# Reshaping an antibody interface on RsfS

The surface covered in this exercise joins a sheet, a helical stretch and nearby loops of ribosomal silencing factor RsfS from Bacteroidota. It mixes aromatic and aliphatic side chains with acidic and polar ones. All structures and binding outcomes are computational predictions, and none has been measured.

Target: MTALSSKNKTTTLEEAIVDGLLEKKGKDAVIMDFSKMQNIAFERFIICSGSSTTQVNAIADAIIDSTITQCKEKPWHTEGRNNAEWILLDYGNIVVHIFLPEKREFYKLEDLWADAIMKPIEER

Starting antibody Fv: VH: QVQLQQSDAELVKPGASVKISCKASGYTFTKNLMHWAKQKPEQGLEWIGYIDPSNGKTKYNEKFKGKATLTADKSSSTAYMQLNSLTSEDSAVYFCKRNTLSHWGQGTTLTVSS VL: DIQMTQSPASLSVSVGETVTITCRASENVNHLLAWYQQKQGKSPQLLVYAAYLPGDGVPSRFSGSGSGTQYSLKINSLQSEDFGSYYCQHQYDLPFTFGGGTRLEIK

The two are predicted to dock like this:
């Protein structure tokens, strides 16, 4: 497969984010889908873990590079780059959360919304 | 539905001890931290500490070490906070709270009067 | 300990007004800041986490902003049910200290 043949396909923002996090081996990745819920400001979260602050930053960079390259999207807001224990990339309708595992366990963002649909991300 | 049901208000004398309970339902008790906070009417909220019910591990605000002891009973899905050597400064409403960002109990009022 | 300085301590406003409550941390808390609403005689309820993300079921008239050591909660077009007390809390490092609170009263 050549790079030109892969570019005929329209890549969604979600697909580009997933490609980026998998490139840098983001772990335990999950999509939280809020589309069935009323009065929610965002459509979904994508949550994953990196094993070190270095890897958390690398995952963030890979996601940003992927979304720029594949769908010309940048996050309009980012937080947490300096200490990289919890980085968030806000694309508006999708918010990406990249955690050290102990911070992810501590905050348990997944548990704030009982009615969100949880979809694990399969490795490729 | 997540619920945290705390024990009833207490009226106690200085020097006594009290044990406040927080019964959890609607979620897996052992997979969630239980936090505790103190609120005095004019002084706002203070974080006391948390317990991991799965293993009994605790973290405390240094201000409350020796004052508060956190425990959990997995079989009843109940967290406890014991407060020792009570003084009037311990008169407050005490809350349990599931995890860092989640649900609060209804509060337990403690009055320490001489 | 990281100290949270919240202002104003109290505020008297009318329904329909827009208010801003501020919270200053003595150290960088790296967006790990929550805002809570507490009605008289009730437990606190989460409004905002991670400085600006809304909690479950929170009306869009509530918004958070800020980074580093400076954070704000804005309430647009204030409703009668919004009167009560508001607290910030950092969640960066132990102990997780709260701001001193802001009491929002009807003018």
């Amino acid at each position: 497969m050549t790079a030109l043949s892969s570019k005929n396909k329209t890549t969604t923002l979600e697909e580009a984010i997933v490609d980026g996090l998998l490139e840098k081996k983001g772990k335990d990745a999950v999509i939280m889908d809020f589309s069935k819920m009323q009065n929610i400001a965002f459509e979904r979260f994508i949550i994953c873990s990196g094993s070190s602050t270095t890897q958390v930053n690398a995952i963030a960079d890979a996601i940003i590079d992927s979304t720029i390259t594949q769908c010309k999207e940048k996050p309009w807001h980012t937080e947490g780059r300096n200490n990289a224990e919890w980085i968030l990339l806000d694309y508006g309708n999708i918010v990406v959360h990249i955690f050290l595992p102990e911070k992810r366990e501590f905050y348990k963002l997944e548990d704030l919304w009982a009615d969100a649909i949880m979809k694990p991300i399969e490795e490729r | 539905q997540v619920q945290l049901q705390q024990s009833d208000a207490e009226l106690v004398k200085p020097g006594a001890s009290v044990k406040i309970s927080c019964k959890a339902s609607g979620y897996t008790f052992t997979k969630n931290l239980m936090h505790w906070a103190k609120q005095k009417p004019e002084q706002g909220l203070e974080w006391i500490g948390y317990i991991d019910p799965s293993n009994g591990k605790t973290k405390y605000n240094e201000k409350f070490k020796g004052k508060a002891t956190l425990t959990a009973d997995k079989s009843s899905s109940t967290a406890y906070m014991q407060l020792n050597s009570l003084t009037s400064e311990d008169s407050a409403v005490y809350f349990c709270k599931r995890n860092t960002l989640s649900h609060w109990g209804q509060g337990t009022t403690l009055t320490v009067s001489s | 300990d990281i100290q949270m300085t919240q202002s104003p301590a109290s505020l008297s406003v009318s329904v329909g007004e827009t208010v801003t409550i501020t919270c200053r941390a003595s150290e960088n808390v790296n967006h790990l800041l929550a805002w809570y609403q507490q009605k008289q005689g009730k437990s606190p309820q989460l409004l905002v986490y991670a400085a600006y993300l809304p909690g479950d079921g929170v009306p869009s008239r509530f918004s958070g902003s800020g980074s580093g050591t400076q954070y704000s909660l804005k309430i647009n077009s204030l409703q009668s049910e919004d009167f009560g007390s508001y607290y910030c809390q950092h969640q960066y490092d132990l102990p997780f200290t709260f701001g001193g609170g802001t009491r929002l009263e009807i003018k």

HC and LC mark the antibody's heavy and light chains, each numbered sequentially. Residues without either label belong to the target. Each mutant is compared with the parent, the best design so far.

## HC leucine 33 to glutamate, LC asparagine 30 to glutamate, LC tyrosine 52 to arginine

Problem: What do new charges in CDR-H1, CDR-L1 and CDR-L2 do?

Solution: The modelled interface improves, and this mutant becomes the parent. LC Arg52 keeps the tyrosine's contact with His77 but trades Leu88 and Asp90 for a salt bridge to Glu79. LC Glu30 hydrogen-bonds to Asn82 and rests against Asn83, where asparagine only grazed the loop. HC Glu33, like leucine, lies against Phe106. The new polar pairings may help, but no mutation is isolated.

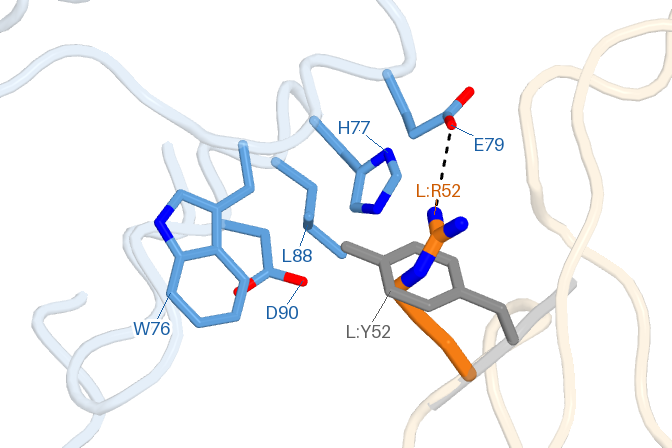
LC tyrosine 52 to arginine near His77, Glu79 and Asp90, with the old side chain gray, the new one orange and target residues blue. In every panel, a dashed line is a polar contact in that particular model; the text goes by what most predictions agree on, which may be fewer bonds.

## HC threonine 100 to serine, LC arginine 52 to glutamine, LC proline 54 to threonine

Problem: How do these polar replacements in CDR-H3 and CDR-L2 fare?

Solution: Predicted binding is far weaker, so the parent stays. In the parent, HC Thr100 touches Phe106 and hydrogen-bonds to the Tyr107 backbone, LC Arg52 pairs with Glu79, and LC Pro54 meets Phe42. The mutant cannot be placed reliably, so its contacts offer no explanation.

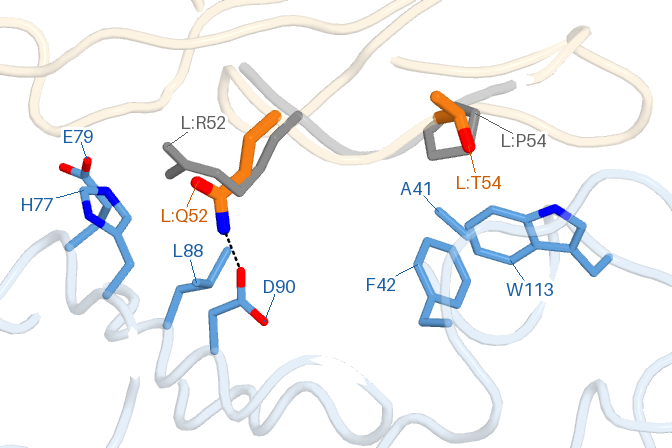
LC arginine 52 to glutamine and proline 54 to threonine, with Phe42, His77 and Glu79.

## HC proline 53 to isoleucine, LC leucine 32 to valine

Problem: What follows from branched replacements in CDR-H2 and CDR-L1?

Solution: The mutant outperforms the parent in silico and replaces it. LC Val32 keeps leucine's contacts with Trp86 and Tyr107, while HC position 53 has no consistent target contact either way. LC His31 gains Leu88 and LC Leu53 gains Val95, though backbone hydrogen bonds to Tyr107 and Lys108 disappear. The smaller valine may let its neighbours settle, but the credit cannot be divided.

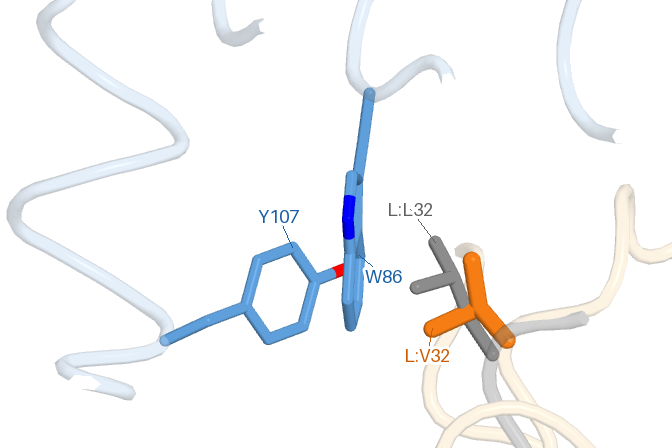
LC leucine 32 to valine beside Trp86 and Tyr107.

## LC tyrosine 49 to valine

Problem: What happens when this framework aromatic shrinks?

Solution: The modelled interaction gets stronger, making this the new parent. Valine touches Leu109, Leu112 and Trp113, just as tyrosine does. LC Tyr92 gains packing against Asn83, while LC Pro54 leaves Phe42. A compact nonpolar side chain probably fits this hydrophobic patch more comfortably.

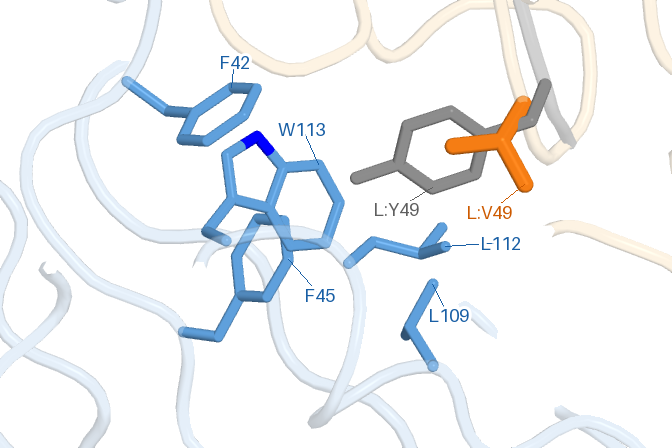
LC tyrosine 49 to valine beside Leu109, Leu112 and Trp113.

## LC asparagine 28 to methionine

Problem: Does a longer, nonpolar side chain matter here in CDR-L1?

Solution: Predicted binding is essentially unchanged, and the parent stays. Both residues only brush Asn82, suggesting a peripheral position. LC Glu30 gains a hydrogen bond to the Gly80 backbone, while LC His31 loses its bond to the Trp86 backbone.

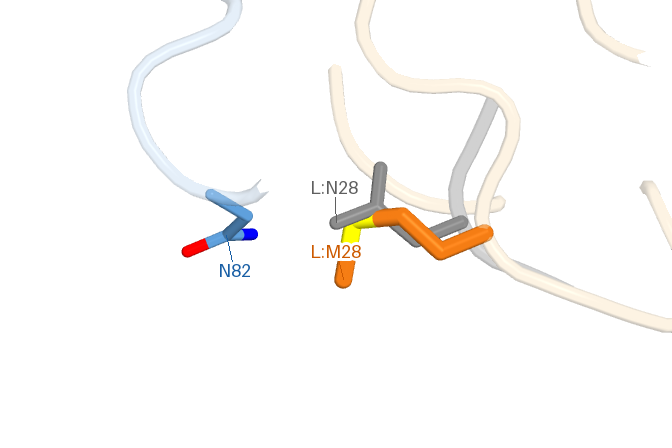
LC asparagine 28 to methionine near Asn82.

## HC leucine 101 to valine, LC arginine 52 to glycine

Problem: What does trimming CDR-H3 and CDR-L2 do?

Solution: The modelled interface holds about level, and the parent is kept. HC Val101 retains Leu112 but loses Tyr107, which HC Thr100 picks up. LC Gly52 gives up both His77 and the Glu79 salt bridge, so that bridge appears dispensable, at least in this combination.

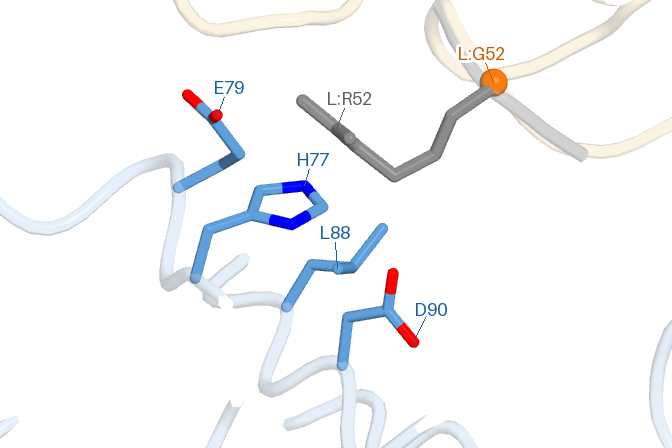
LC arginine 52 to glycine near His77 and Glu79.

## LC histidine 31 to isoleucine

Problem: How does an aliphatic side chain compare with this CDR-L1 ring?

Solution: The mutation is predicted to diminish binding and is dropped. Isoleucine still meets Glu79 and Leu88, but loses histidine's packing and backbone hydrogen bond with Trp86. LC Val49 also loses Trp113. The methionine mutant sheds the same hydrogen bond without penalty, so the ring's fit may matter more than that bond alone.

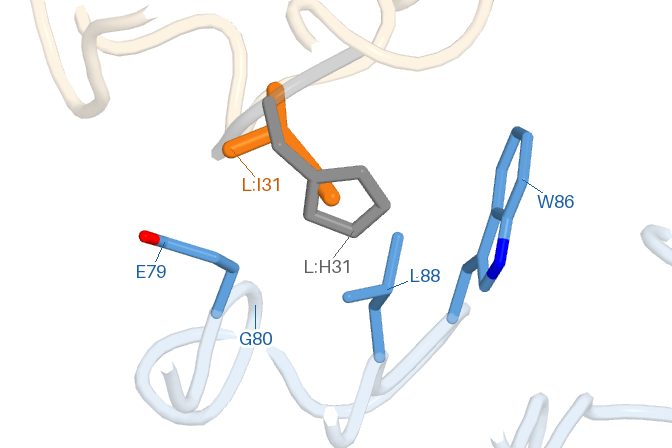
LC histidine 31 to isoleucine among Glu79, Trp86 and Leu88.

## LC glycine 55 to tryptophan

Problem: What does a large ring do at this CDR-L2 position?

Solution: The mutant performs much like the parent in silico and is set aside. Glycine scarcely reaches Trp113, whereas tryptophan lies against it and Leu112, hydrogen-bonding to the latter's backbone. However, LC Val49 loses Leu109 and Trp113, and LC Asp56 nears the like-charged Asp115. Gains and losses plausibly cancel.

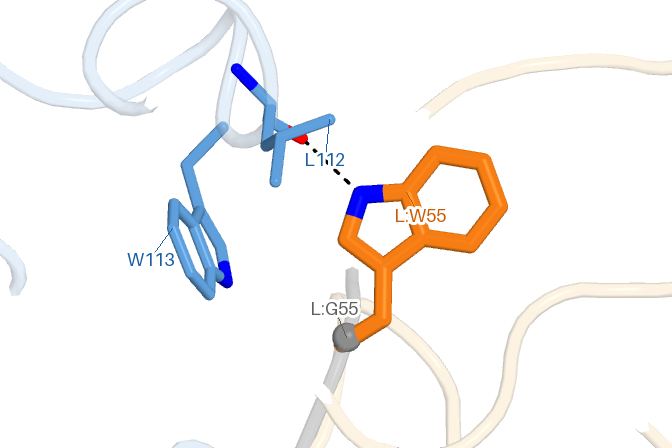
LC glycine 55 to tryptophan beside Leu112 and Trp113.

## LC valine 49 to threonine, LC arginine 52 to asparagine

Problem: How do small polar residues fare in the framework and CDR-L2?

Solution: The modelled interface deteriorates, so the parent stands. LC Thr49 keeps Leu112 but loses Leu109 and Trp113. LC Asn52 exchanges the salt bridge for hydrogen bonds to His77 and Asp90. Threonine resembles valine in shape, so its hydroxyl may suit the oily patch poorly, though either mutation could be responsible.

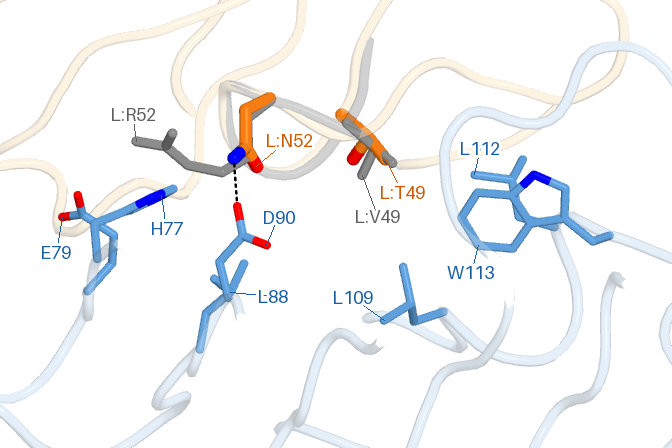
LC valine 49 to threonine and arginine 52 to asparagine, with His77, Asp90, Leu109, Leu112 and Trp113.

## LC valine 32 to tryptophan, LC glycine 55 to histidine

Problem: What comes of adding rings to CDR-L1 and CDR-L2?

Solution: Predicted binding is weaker, and neither mutation is kept. LC Trp32 extends beyond Trp86 and Tyr107 to Glu85 and Lys103, while LC Glu30 loses packing against Asn82. LC His55 engages Leu112 and its backbone, and LC Asp56 again approaches Asp115. Since LC position 55 tolerates tryptophan, crowding at LC position 32 is the likelier, though unproven, cause.

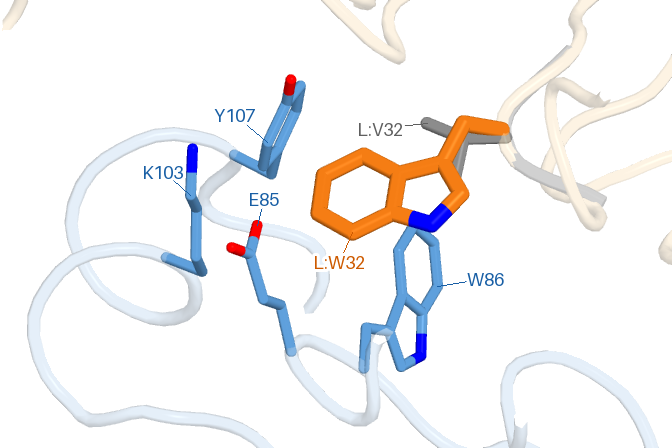
LC valine 32 to tryptophan among Glu85, Trp86, Lys103 and Tyr107.

## HC glutamate 33 to leucine, LC glutamate 30 to aspartate, LC arginine 52 to leucine

Problem: What if CDR-H1 and CDR-L2 lose charges while a CDR-L1 acid shortens?

Solution: This mutant underperforms in silico, leaving the parent in place. HC Leu33 still touches Phe106. LC Asp30 loses Asn82 and Asn83, hydrogen-bonds to the Gly80 backbone and sits near the like-charged Glu79. LC Leu52 drops His77 and the salt bridge, merely skimming Leu88. Repulsion from Glu79, with no arginine to offset it, may contribute.

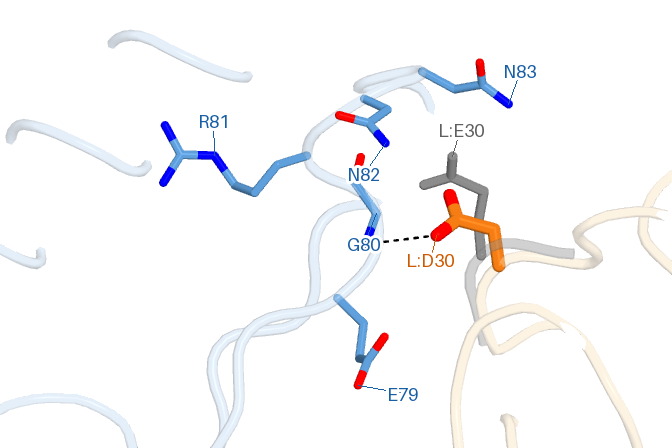
LC glutamate 30 to aspartate near Glu79, Gly80, Asn82 and Asn83.

## HC serine 102 to aspartate

Problem: What does an acid do at the end of CDR-H3?

Solution: The modelled interaction is about as strong as before, and the parent remains. Aspartate rests against Leu112, which serine hardly reaches, but HC Arg98 loses its salt bridge to Asp111. The added packing may offset that loss.

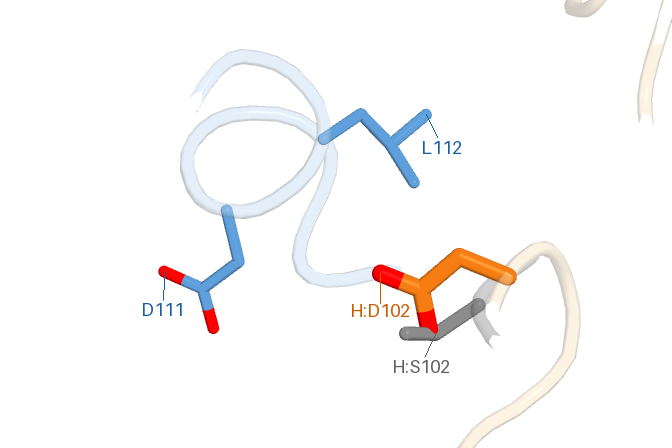
HC serine 102 to aspartate near Asp111 and Leu112.

## HC glutamate 33 to aspartate, LC glutamate 30 to aspartate

Problem: Does acid length matter in CDR-H1 and CDR-L1?

Solution: Predicted binding shows no clear change, so both glutamates stay. HC Asp33 largely withdraws from Phe106, and LC Asp30 swaps Asn82 and Asn83 for a hydrogen bond to the Gly80 backbone. With LC Arg52 present, Asp30 on the LC shows no close approach to Glu79. The shorter acid alone therefore seems unlikely to explain the double-leucine mutant's decline.

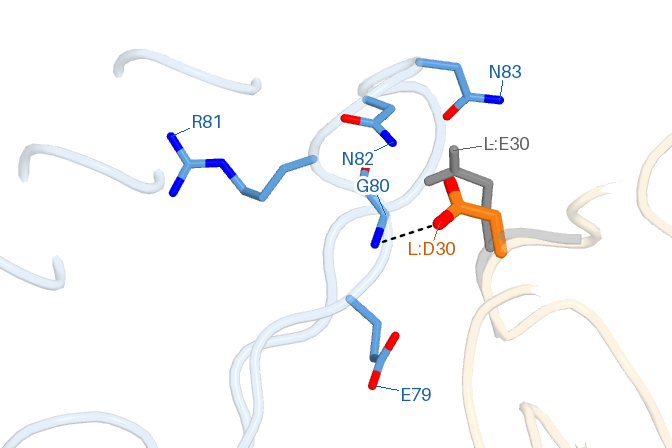
LC glutamate 30 to aspartate beside Gly80, Asn82 and Asn83.

## HC threonine 100 to valine, HC leucine 101 to arginine, LC proline 54 to glycine

Problem: How do these changes to CDR-H3 and CDR-L2 combine?

Solution: Together they are predicted to diminish binding, and the parent is retained. HC Val100 adds Tyr107 to its Phe106 contact, and HC Arg101 adds Trp86 to Tyr107 and Leu112. LC Gly54 leaves Ala41 and hydrogen-bonds through its backbone to Trp113. A charge among nonpolar residues or a looser loop could outweigh these additions, but the contacts do not settle it.

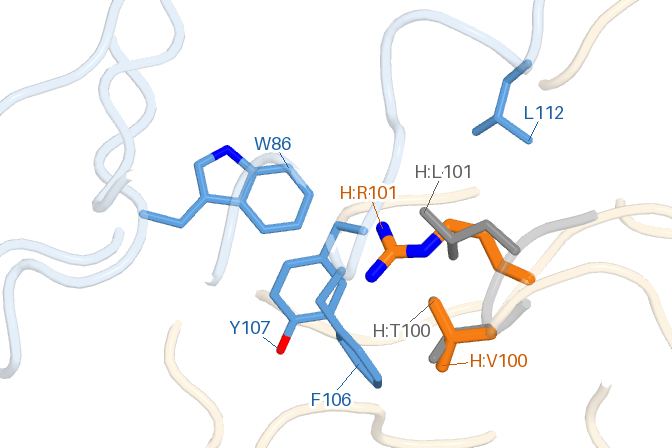
HC threonine 100 to valine and leucine 101 to arginine, with Trp86, Phe106, Tyr107 and Leu112.

## The resulting design

The best design is the LC tyrosine 49 to valine mutant, which also carries HC Glu33 and Ile53 and LC Glu30, Val32 and Arg52. Its modelled interface is confidently placed, and its predicted binding is far stronger than that of the starting Fv.

Final Fv: VH: QVQLQQSDAELVKPGASVKISCKASGYTFTKNEMHWAKQKPEQGLEWIGYIDISNGKTKYNEKFKGKATLTADKSSSTAYMQLNSLTSEDSAVYFCKRNTLSHWGQGTTLTVSS VL: DIQMTQSPASLSVSVGETVTITCRASENVEHVLAWYQQKQGKSPQLLVVAARLPGDGVPSRFSGSGSGTQYSLKINSLQSEDFGSYYCQHQYDLPFTFGGGTRLEIK

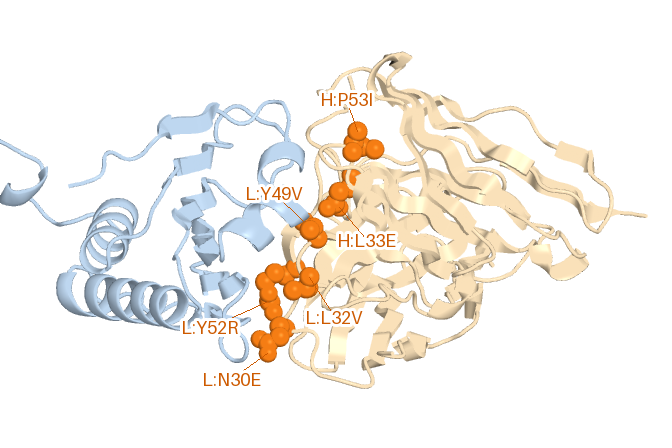
The final complex, with the target pale blue, the binder pale orange and side chains that differ from the start as orange spheres.

## What this target wants

The predictions favor compact nonpolar side chains at LC position 49, against Leu109, Leu112 and Trp113, and probably at LC position 32, against Trp86 and Tyr107. They prefer histidine to isoleucine at LC position 31, beside Trp86. HC Thr100 and Leu101 cover Phe106, Tyr107 and Leu112, with HC Tyr50 and LC Phe96 also meeting Phe106.

The polar contacts look more flexible. Either acid serves at LC position 30 and HC position 33. Arginine at LC position 52 complements Glu79, although a glycine-bearing mutant matches it in silico.

The predictions caution against bulk at LC position 32, polarity at LC position 49, charge at HC position 101, and replacing HC Thr100 or LC Pro54, though each warning rests on combined mutations. Overall, they favor a comfortable fit over simply touching more of the target.